# A Nanobody Against Two Helices and a Charged Loop of an Acinetobacter GGDEF Domain

## The Site and the Starting Interface

The surface considered here asks one binder to satisfy two kinds of chemistry at once. Two helices offer small side chains and exposed backbone groups, while the loop that follows the first helix places a positive and a negative side chain close together. A binder must fill the shallow parts snugly and also put the right charge in the right place.

The target is a GGDEF domain-containing protein from Acinetobacter; domains of this family typically make the bacterial messenger cyclic di-GMP. The binder is a nanobody, numbered here sequentially along the chain rather than by an antibody scheme. Both the complexes and the verdicts on binding come from a computer model that judges predicted interfaces, and nothing here is measured.

Target sequence: MLNIFKNNQFRHNSALIFIDNNKFKAINDHYGHLAGDAVLREMANRLMQSVRQEDFISRLGGDEFAIILHTIHHSDHLQTIAEGLLASCDEPLDFNGQLIHFSFSLGIAFSQFADNPDDLVMQADQAMYKA

Starting nanobody: QVQLQESGGGLVQAGGSLRLSCAASGNTFSNNVMGWYRQAPGKEREFVAAIYRNGTAAYADSVKGRFTISRDNAKNTVYLQMNSLKPEDTAVYYCASGWGEYWGQGTQVTVSS

Predicted structure:
Amino acid sequence: MLNIFKNNQFRHNSALIFIDNNKFKAINDHYGHLAGDAVLREMANRLMQSVRQEDFISRLGGDEFAIILHTIHHSDHLQTIAEGLLASCDEPLDFNGQLIHFSFSLGIAFSQFADNPDDLVMQADQAMYKA
Amino acid sequence: QVQLQESGGGLVQAGGSLRLSCAASGNTFSNNVMGWYRQAPGKEREFVAAIYRNGTAAYADSVKGRFTISRDNAKNTVYLQMNSLKPEDTAVYYCASGWGEYWGQGTQVTVSS
């Protein structure tokens, strides 16, 4: 997956976003595995609805996702995108009559500040860790 | 590539209603999230509402229940219905495509007490 990004997706004026569900283990522990699976499916759907058709989203495994954005000229645009993505989880998930609130954290790296694809991935991962 | 033009702003008394329109031209309107932001004098631009490609919407807490965003893909137009307007809603309202990839010029909304 990340090798495809490095070979085919790294471009100037692009960005990489890593996404991790907050407290996903606690959701599974409290509501059960079926509810946790529903949260991940809903999170994936909301993220897909939030990006442009040309942007790329992939599930990395577990509760983690990655987004590649294109045509990003300024960091202010990245901040506006990040805020919009975070707002997508404002509505709780209705799972069999239970309202489950969930959220996620973002790690963002801008291609203009990276030397190569490996550096871009490292910067996004570090940004996620510090969040 | 995309041009956004807002209309429908104006002066209205508190408690009144206005409907803003944003006509989009250029690339694929229906493939993007569309949104409204506002900026009062001396303040930073703030999020108001967004409508996703599938028609679902998100709202800032300050406008939930009073404002409704909608879209008409056949007309490449997004709307903001603003009800129960308050003086604190006074601002320039901006239409945005792709979370601010493209911005309109803005339309003034003034709510008098």
């Amino acid at each position: 997956m990340l090798n495809i990004f490095k070979n085919n997706q790294f471009r100037h004026n692009s960005a990489l976003i890593f996404i991790d569900n907050n407290k996903f283990k606690a959701i599974n522990d409290h509501y059960g595995h079926l509810a946790g699976d529903a949260v991940l499916r809903e999170m994936a759907n909301r993220l897909m609805q939030s990006v442009r058709q040309e942007d790329f989203i992939s599930r990395l495994g577990g509760d983690e996702f990655a987004i590649i954005l294109h045509t990003i000229h300024h960091s202010d645009h990245l901040q506006t995108i990040a805020e919009g993505l975070l707002a997508s989880c404002d509505e709780p998930l209705d799972f069999n009559g239970q309202l489950i609130h969930f959220s996620f954290s973002l790690g963002i790296a801008f291609s203009q500040f990276a030397d190569n694809p490996d550096d871009l991935v490292m910067q996004a991962d570090q940004a996620m860790y510090k969040a | 590539q995309v041009q956004l033009q807002e209309s429908g702003g104006g002066l209205v008394q508190a408690g009144g209603s206005l409907r803003l329109s944003c006509a989009a031209s250029g690339n694929t309107f229906s493939n993007n999230v569309m949104g409204w932001y506002r900026q009062a004098p001396g303040k930073e631009r703030e999020f108001v509402a967004a409508i996703y490609r599938n028609g679902t919407a998100a709202y800032a807490d300050s406008v939930k229940g009073r404002f409704t965003i909608s879209r008409d893909n056949a007309k490449n137009t997004v709307y903001l219905q603003m009800n129960s307007l308050k003086p604190e809603d006074t601002a320039v309202y901006y239409c945005a495509s792709g979370w601010g990839e493209y911005w309109g010029q803005g339309t003034q909304v003034t709510v008098s007490s």

On the target, the first helix contributes Asn45 to Ser50, the loop after it Val51 to Glu54, and the second helix residues from His77 to Ser88, with Asp90 and Glu91 at its far end. In the starting model, binder Trp99 in CDR3 lies against target Thr80, Ile81 and Gly84, and its side chain hydrogen-bonds to the backbone of Ser50. Binder Glu101 forms a salt bridge with target Arg52, although target Glu54 is also near. Binder Tyr52 in CDR2 rests on target Gln49, Ser50 and Ser88. This design is the first baseline.

## CDR1 and CDR3 Around Arg52 and His77

The first candidate combines p.Asn31Arg + p.Gly98Asp. Asn31, in CDR1, only grazes target Gln53, while Gly98, in CDR3, gives a backbone hydrogen bond to target His77. By the model, the candidate is about as likely to bind as the baseline, which therefore stays unchanged. Arg31 now hydrogen-bonds to Gln53, and Asp98 reaches Arg52 while keeping the backbone bond to His77. These modelled contacts look like gains, yet they do not translate into a better prediction, and the contacts do not say why.

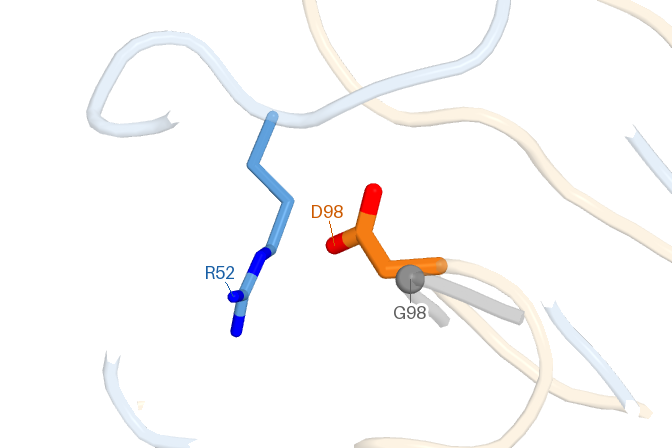
Close-up of p.Gly98Asp beside target Arg52, with the old side chain in gray, the new one in orange and the target residue in blue. The close-ups each come from a single predicted structure, whose polar contacts are dashed; a bond that most other predictions lack is treated as absent in the text.

The next candidate carries p.Asn32Glu + p.Glu101Asp. In the baseline, Asn32 of CDR1 lies against target Arg52, and Glu101 of CDR3 pairs with that same arginine while also contacting His77. The model rates this pair of substitutions much more likely to bind, and both enter the baseline. Glu32 keeps its place against Arg52 and adds a side-chain hydrogen bond to the backbone of Gln53; Asp101 retains the salt bridge. A plausible reason is that a second negative charge near Arg52 suits its positive charge, though the two substitutions are not tested apart.

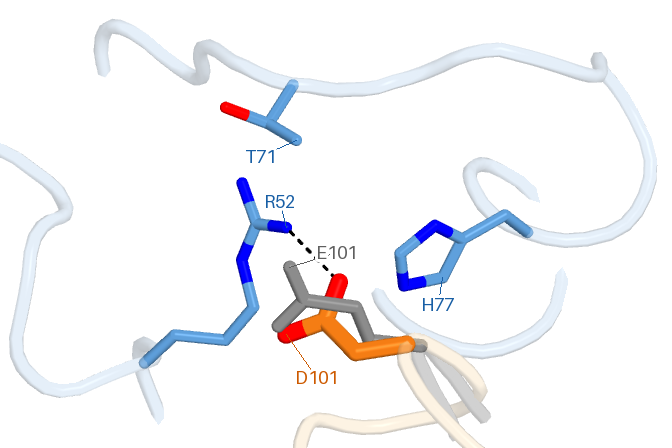
Close-up of p.Glu101Asp with target residues Arg52, Thr71 and His77.

Two CDR3 positions change in the following candidate, p.Gly98Asp + p.Asp101Asn. Gly98 still offers its backbone to target His77, and Asp101 holds the salt bridge to Arg52 while touching His77. Predicted binding becomes much less likely, so the baseline is kept. Asp98 forms its own salt bridge with Arg52, but Asn101, which is neutral, keeps only the contact with His77. The result suggests that a negative charge at 98 does not stand in for one at 101, with the caveat that both positions change together.

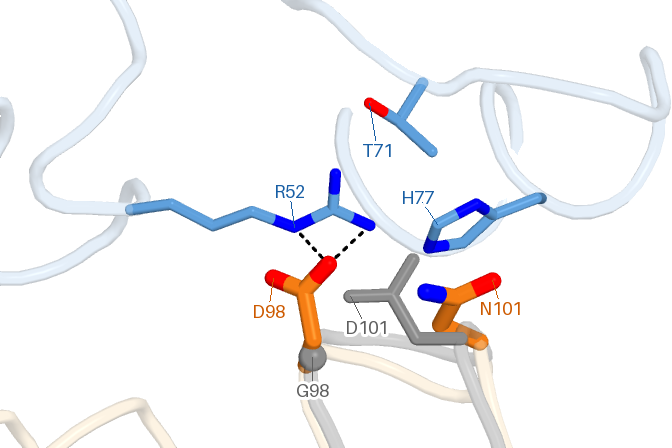
Close-up of p.Gly98Asp and p.Asp101Asn with target residues Arg52, Thr71 and His77.

## CDR2 Along the End of the First Helix

Attention moves to CDR2 with p.Arg53Lys + p.Asn54Ser. In the baseline, the Arg53 side chain hydrogen-bonds to the backbone of target Met48, its own backbone pairs with that of Gln49, and it rests against Gln53. Neighboring Asn54 also meets Gln49, partly through a backbone hydrogen bond. The candidate is much less likely to bind, according to the model, and is set aside. Yet Lys53 reaches the backbone of both Met48 and Val51, and Ser54 keeps the contacts of Asn54. The one visible loss is that binder Tyr52 no longer rests on Gln49, which seems too small to explain so large a drop.

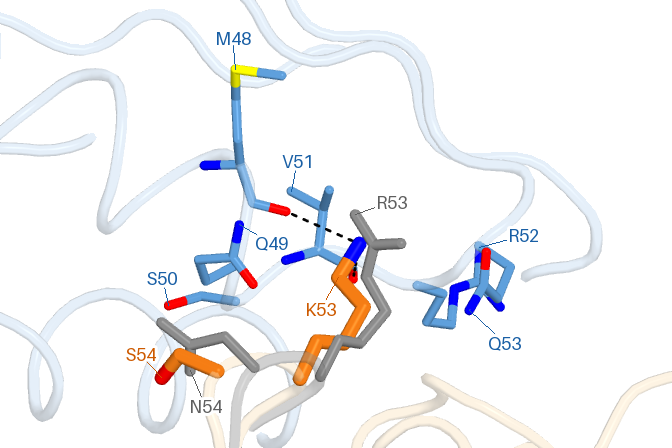
Close-up of p.Arg53Lys and p.Asn54Ser with target residues Met48, Gln49, Ser50, Val51, Arg52 and Gln53.

The same CDR2 position is altered in p.Arg53Tyr + p.Gly100Leu. Arg53 has the contacts just described, and Gly100 of CDR3 makes only slight contact with target His77. This version, too, is predicted to be far less likely to bind, and the baseline stands. The model settles on no reliable placement, so no new contacts can be read. One possible factor is that tyrosine lacks the positive charge of arginine, but the bulk added at Gly100 may matter as much.

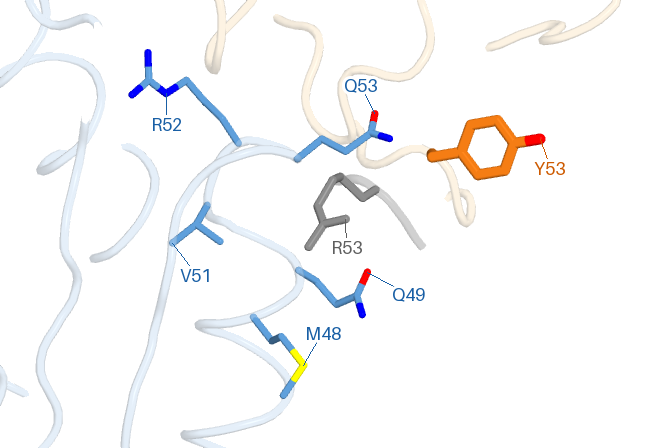
Close-up of p.Arg53Tyr laid onto the earlier design's pose, with target residues Met48, Gln49, Val51, Arg52 and Gln53.

Another aromatic residue is placed at this position in p.Arg53Trp + p.Asp101Glu. The baseline's Arg53 holds the end of the first helix, while Asp101 pairs with target Arg52. The model considers this combination much less likely to bind, and it is not carried forward. The nanobody now sits elsewhere on the target: Trp53 lies against Ile108, Phe110 and Tyr129 and hydrogen-bonds to the backbone of Met128, while Glu101 has only slight contact with His73 and His74. The large aromatic ring may favor this greasier patch over the original site.

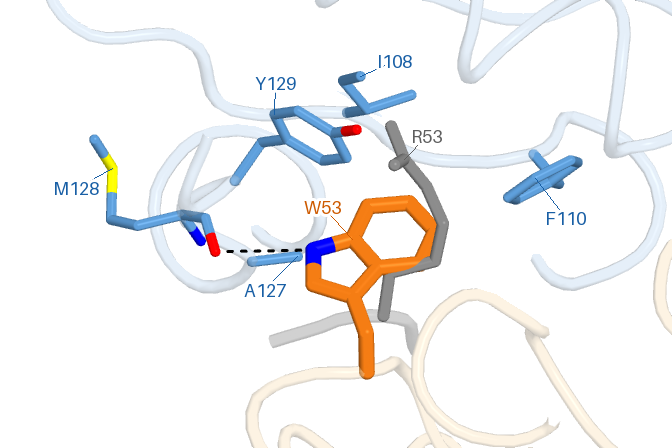
Close-up of p.Arg53Trp in the new pose, with the old binder laid onto it and target residues Ile108, Phe110, Ala127, Met128 and Tyr129.

The next candidate, p.Arg53Tyr + p.Gly100Asp, pairs tyrosine with an acidic residue in CDR3. As before, Arg53 engages the backbone of target Met48 and Gln49, and Gly100 lies near His77 with little contact. The prediction falls sharply, leaving the baseline in place, and again no dependable pose emerges. The loss of the positive charge at 53 remains a possible cause, since it is common to every aromatic replacement tried there, but position 100 also changes and the two effects cannot be separated.

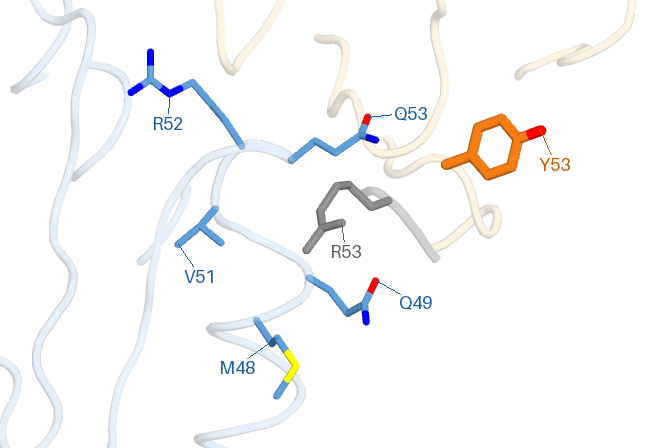
Close-up of p.Arg53Tyr laid onto the earlier design's pose, with target residues Met48, Gln49, Val51, Arg52 and Gln53.

## CDR2 at the Far End of the Second Helix

Farther along CDR2, the candidate p.Ala58Met + p.Tyr59Phe alters two residues at the edge of the interface. Ala58 lightly touches target Ala87, and Tyr59 lightly touches Asp90. By the model's estimate, binding is much less likely, and neither substitution is retained. No trustworthy placement is found for the new side chains. The longer methionine may crowd the space next to Ala87, although the loss of the tyrosine hydroxyl cannot be excluded as a cause.

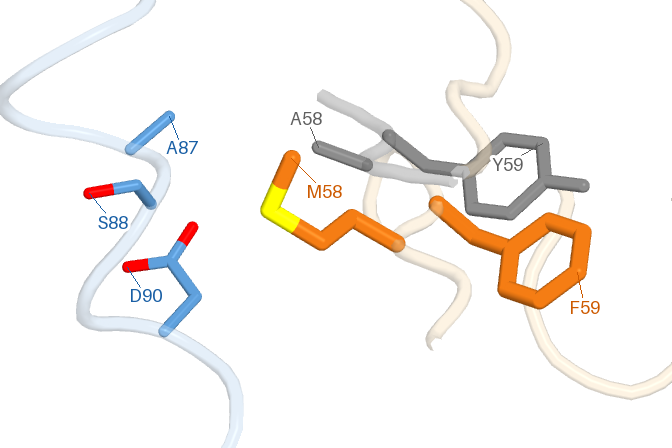
Close-up of p.Ala58Met and p.Tyr59Phe with target residues Ala87, Ser88 and Asp90.

The candidate p.Tyr52Leu + p.Ala58Trp exchanges one aromatic position for another. Tyr52 rests on target Gln49, Ser50 and Ser88, and its side chain hydrogen-bonds to the backbone of Gly84 and Ser88; Ala58 has its slight contact with Ala87. The model finds the result much less likely to bind, and the baseline is unchanged. Leu52 keeps only Gln49, whereas Trp58 spreads over Gly84, Ala87 and Ser88. The new surface contact evidently does not compensate, perhaps because leucine cannot form the hydrogen bonds that tyrosine makes.

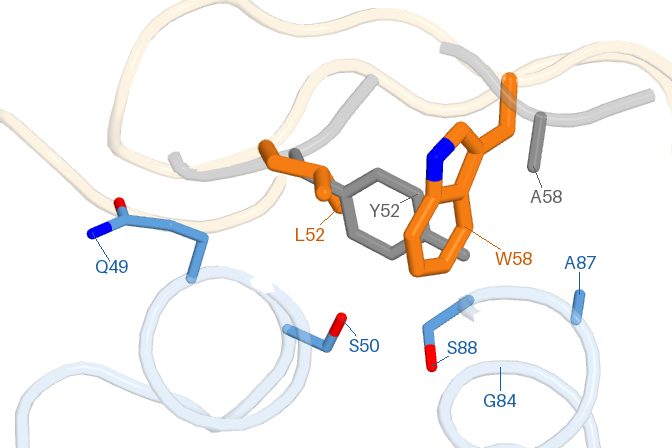
Close-up of p.Tyr52Leu and p.Ala58Trp with target residues Gln49, Ser50, Gly84, Ala87 and Ser88.

## The Tip of CDR1 and the Rim at Arg46 and Glu91

Two peripheral residues change in p.Asn31Pro + p.Thr56Arg. Asn31 has little contact with target Gln53, and Thr56 in CDR2 has no steady partner on the target. Here the model predicts that binding is more likely, and Pro31 and Arg56 join the baseline. Pro31 touches Gln53 as lightly as asparagine does. Arg56, by contrast, forms a salt bridge with target Glu91 and lies along Arg46, despite their like charges. The new pairing of opposite charges probably helps, but a contribution from Pro31 is not ruled out.

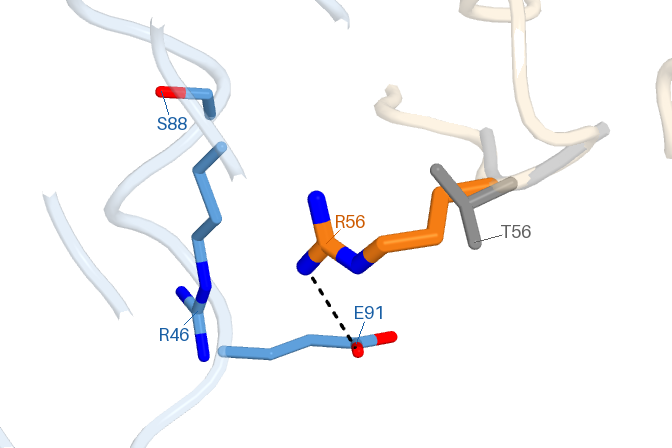
Close-up of p.Thr56Arg with target residues Arg46, Ser88 and Glu91.

## Across the Three Loops

The candidate p.Val33His + p.Asp101Trp reaches back to the center. Val33 in CDR1 lies against target Ser50, and Asp101 makes the salt bridge to Arg52. The model's verdict is that binding is much less likely, so the baseline persists. Neither new residue has a reliable position. Tryptophan cannot supply the negative charge that faces Arg52, which offers one likely reason, though histidine at 33 is also untested alone.

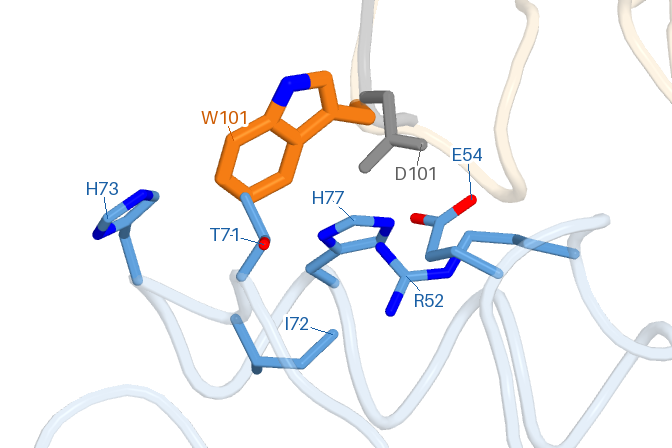
Close-up of p.Asp101Trp laid onto the earlier design's pose, with target residues Arg52, Glu54, Thr71, Ile72, His73 and His77.

Next comes p.Arg56Trp + p.Gly100Leu. Arg56 pairs with target Glu91 and lies along Arg46, while Gly100 stays close to His77 with hardly any contact. Much weaker binding is predicted, and the candidate is dropped. The model again gives no dependable arrangement. Tryptophan removes the charge that answers Glu91, but leucine at 100 may equally disturb the tight fit of CDR3.

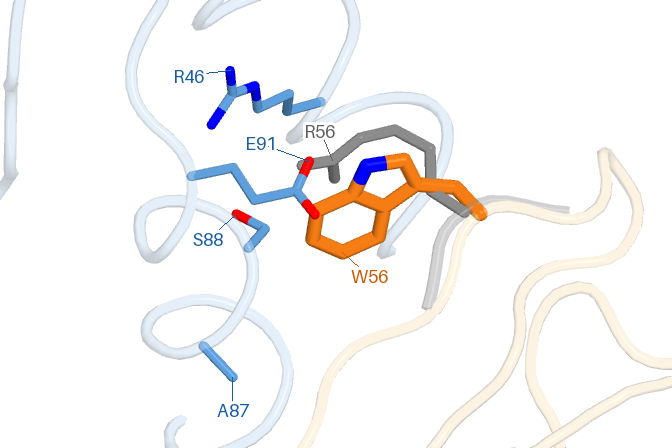
Close-up of p.Arg56Trp laid onto the earlier design's pose, with target residues Arg46, Ala87, Ser88 and Glu91.

In p.Glu32Trp + p.Gly98Gln, the substitutions fall in CDR1 and CDR3. Glu32 lies against target Arg52 and hydrogen-bonds to the backbone of Gln53; Gly98 gives its backbone hydrogen bond to His77. Binding is far less likely in the model's view, and both original residues remain. With no confident placement, the new contacts are unknown. Replacing an acid with a neutral ring beside Arg52 is a reasonable suspect, but glutamine at 98 shares the uncertainty.

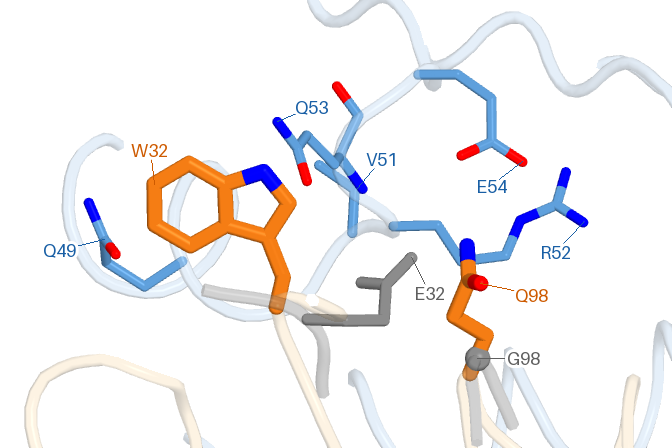
Close-up of p.Glu32Trp and p.Gly98Gln laid onto the earlier design's pose, with target residues Gln49, Val51, Arg52, Gln53 and Glu54.

The candidate p.Ala58Ile + p.Trp99Thr concerns the second helix. Ala58 rests on target Ala87; Trp99 covers Thr80, Ile81 and Gly84, and also hydrogen-bonds to the backbone of Ser50 and to His77. The model scores this version as much less likely to bind, so it is not adopted, and no clear pose survives. Threonine is far smaller than tryptophan and probably cannot cover the same surface, although isoleucine may add crowding at Ala87.

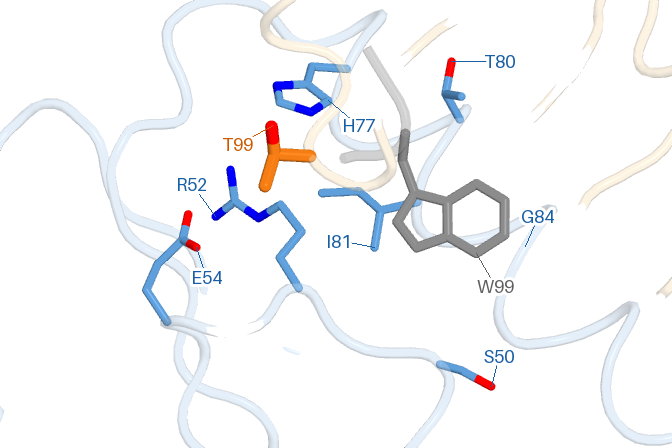
Close-up of p.Trp99Thr laid onto the earlier design's pose, with target residues Ser50, Arg52, Glu54, His77, Thr80, Ile81 and Gly84.

## CDR1 and CDR2 Beside Ser50 and Gln49

The candidate p.Val33Pro + p.Arg53Lys returns to the first helix. Val33 lies against target Ser50, and Arg53 hydrogen-bonds to the backbone of Met48, pairs backbone to backbone with Gln49 and rests on Gln53. The model judges this candidate more likely to bind, and it becomes the baseline. Pro33 keeps the contact with Ser50. Lys53 retains the positive charge, reaches the backbone of Val51 as well as Met48, and shifts its packing from Gln53 to Gln49. The added hydrogen bond may help, but the contacts do not show how much each substitution contributes.

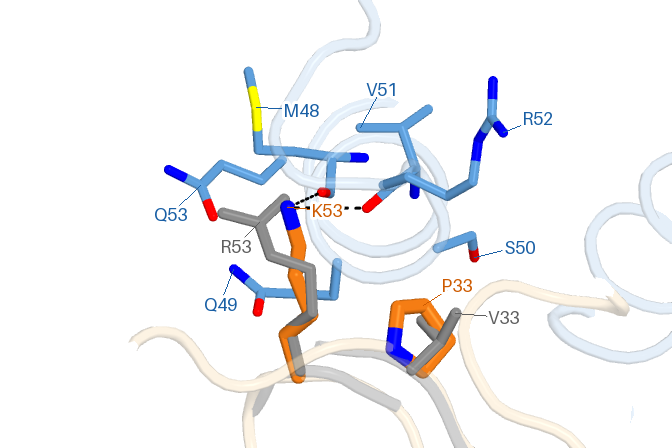
Close-up of p.Val33Pro and p.Arg53Lys with target residues Met48, Gln49, Ser50, Val51, Arg52 and Gln53.

## The Assembled Interface

This last baseline is the best design overall, and the model rates it much more likely to bind than the starting nanobody. It differs by p.Asn31Pro, p.Asn32Glu, p.Val33Pro, p.Arg53Lys, p.Thr56Arg and p.Glu101Asp.

Final nanobody: QVQLQESGGGLVQAGGSLRLSCAASGNTFSPEPMGWYRQAPGKEREFVAAIYKNGRAAYADSVKGRFTISRDNAKNTVYLQMNSLKPEDTAVYYCASGWGDYWGQGTQVTVSS

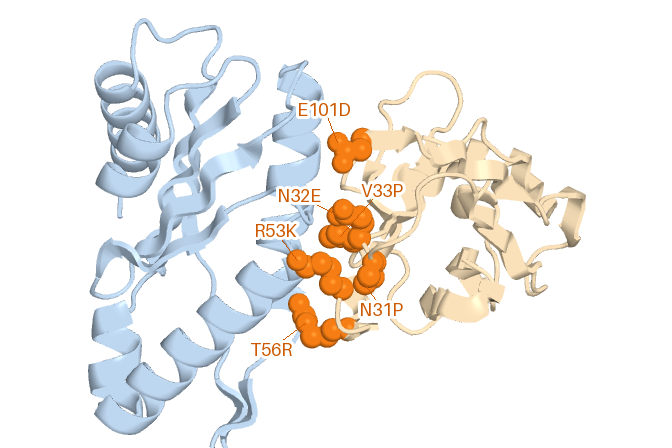
The whole final complex, with the target in pale blue, the binder in pale orange and the side chains that differ from the start as orange spheres.

## What This Target Wants from a Binder

The predictions favor a binder that places acids around target Arg52. Asp101 and Glu32 fill this role in the final design; every neutral replacement at either position accompanies a large predicted loss, always alongside a second substitution. An additional acid at 98 brings no predicted benefit, and Gly98 already serves His77 through its backbone.

At the end of the first helix, position 53 appears to want a long, positively charged side chain that reaches backbone groups. Lysine is present in one favorable and one unfavorable combination, so its partner matters; serine at 54 is a suspect in the latter, but not a proven one. Tyrosine and tryptophan at 53 appear only in poor candidates. At the rim, position 56 favors arginine, which pairs with Glu91 when introduced and hydrogen-bonds to the backbone of Ser88 in the final model.

Against the second helix, the predictions favor keeping the broad aromatic Trp99, and also Tyr52, whose ring and hydrogen bonds serve both helices. Position 58 seems to want a small residue beside Ala87, since methionine, tryptophan and isoleucine all occur in much poorer candidates. Gly100 likewise seems best left small. Proline is compatible with positions 31 and 33, though its own benefit is unproven. Above all, the predictions advise against trading a matched charge or a well-seated aromatic ring for mere bulk, while the paired substitutions leave many individual effects open.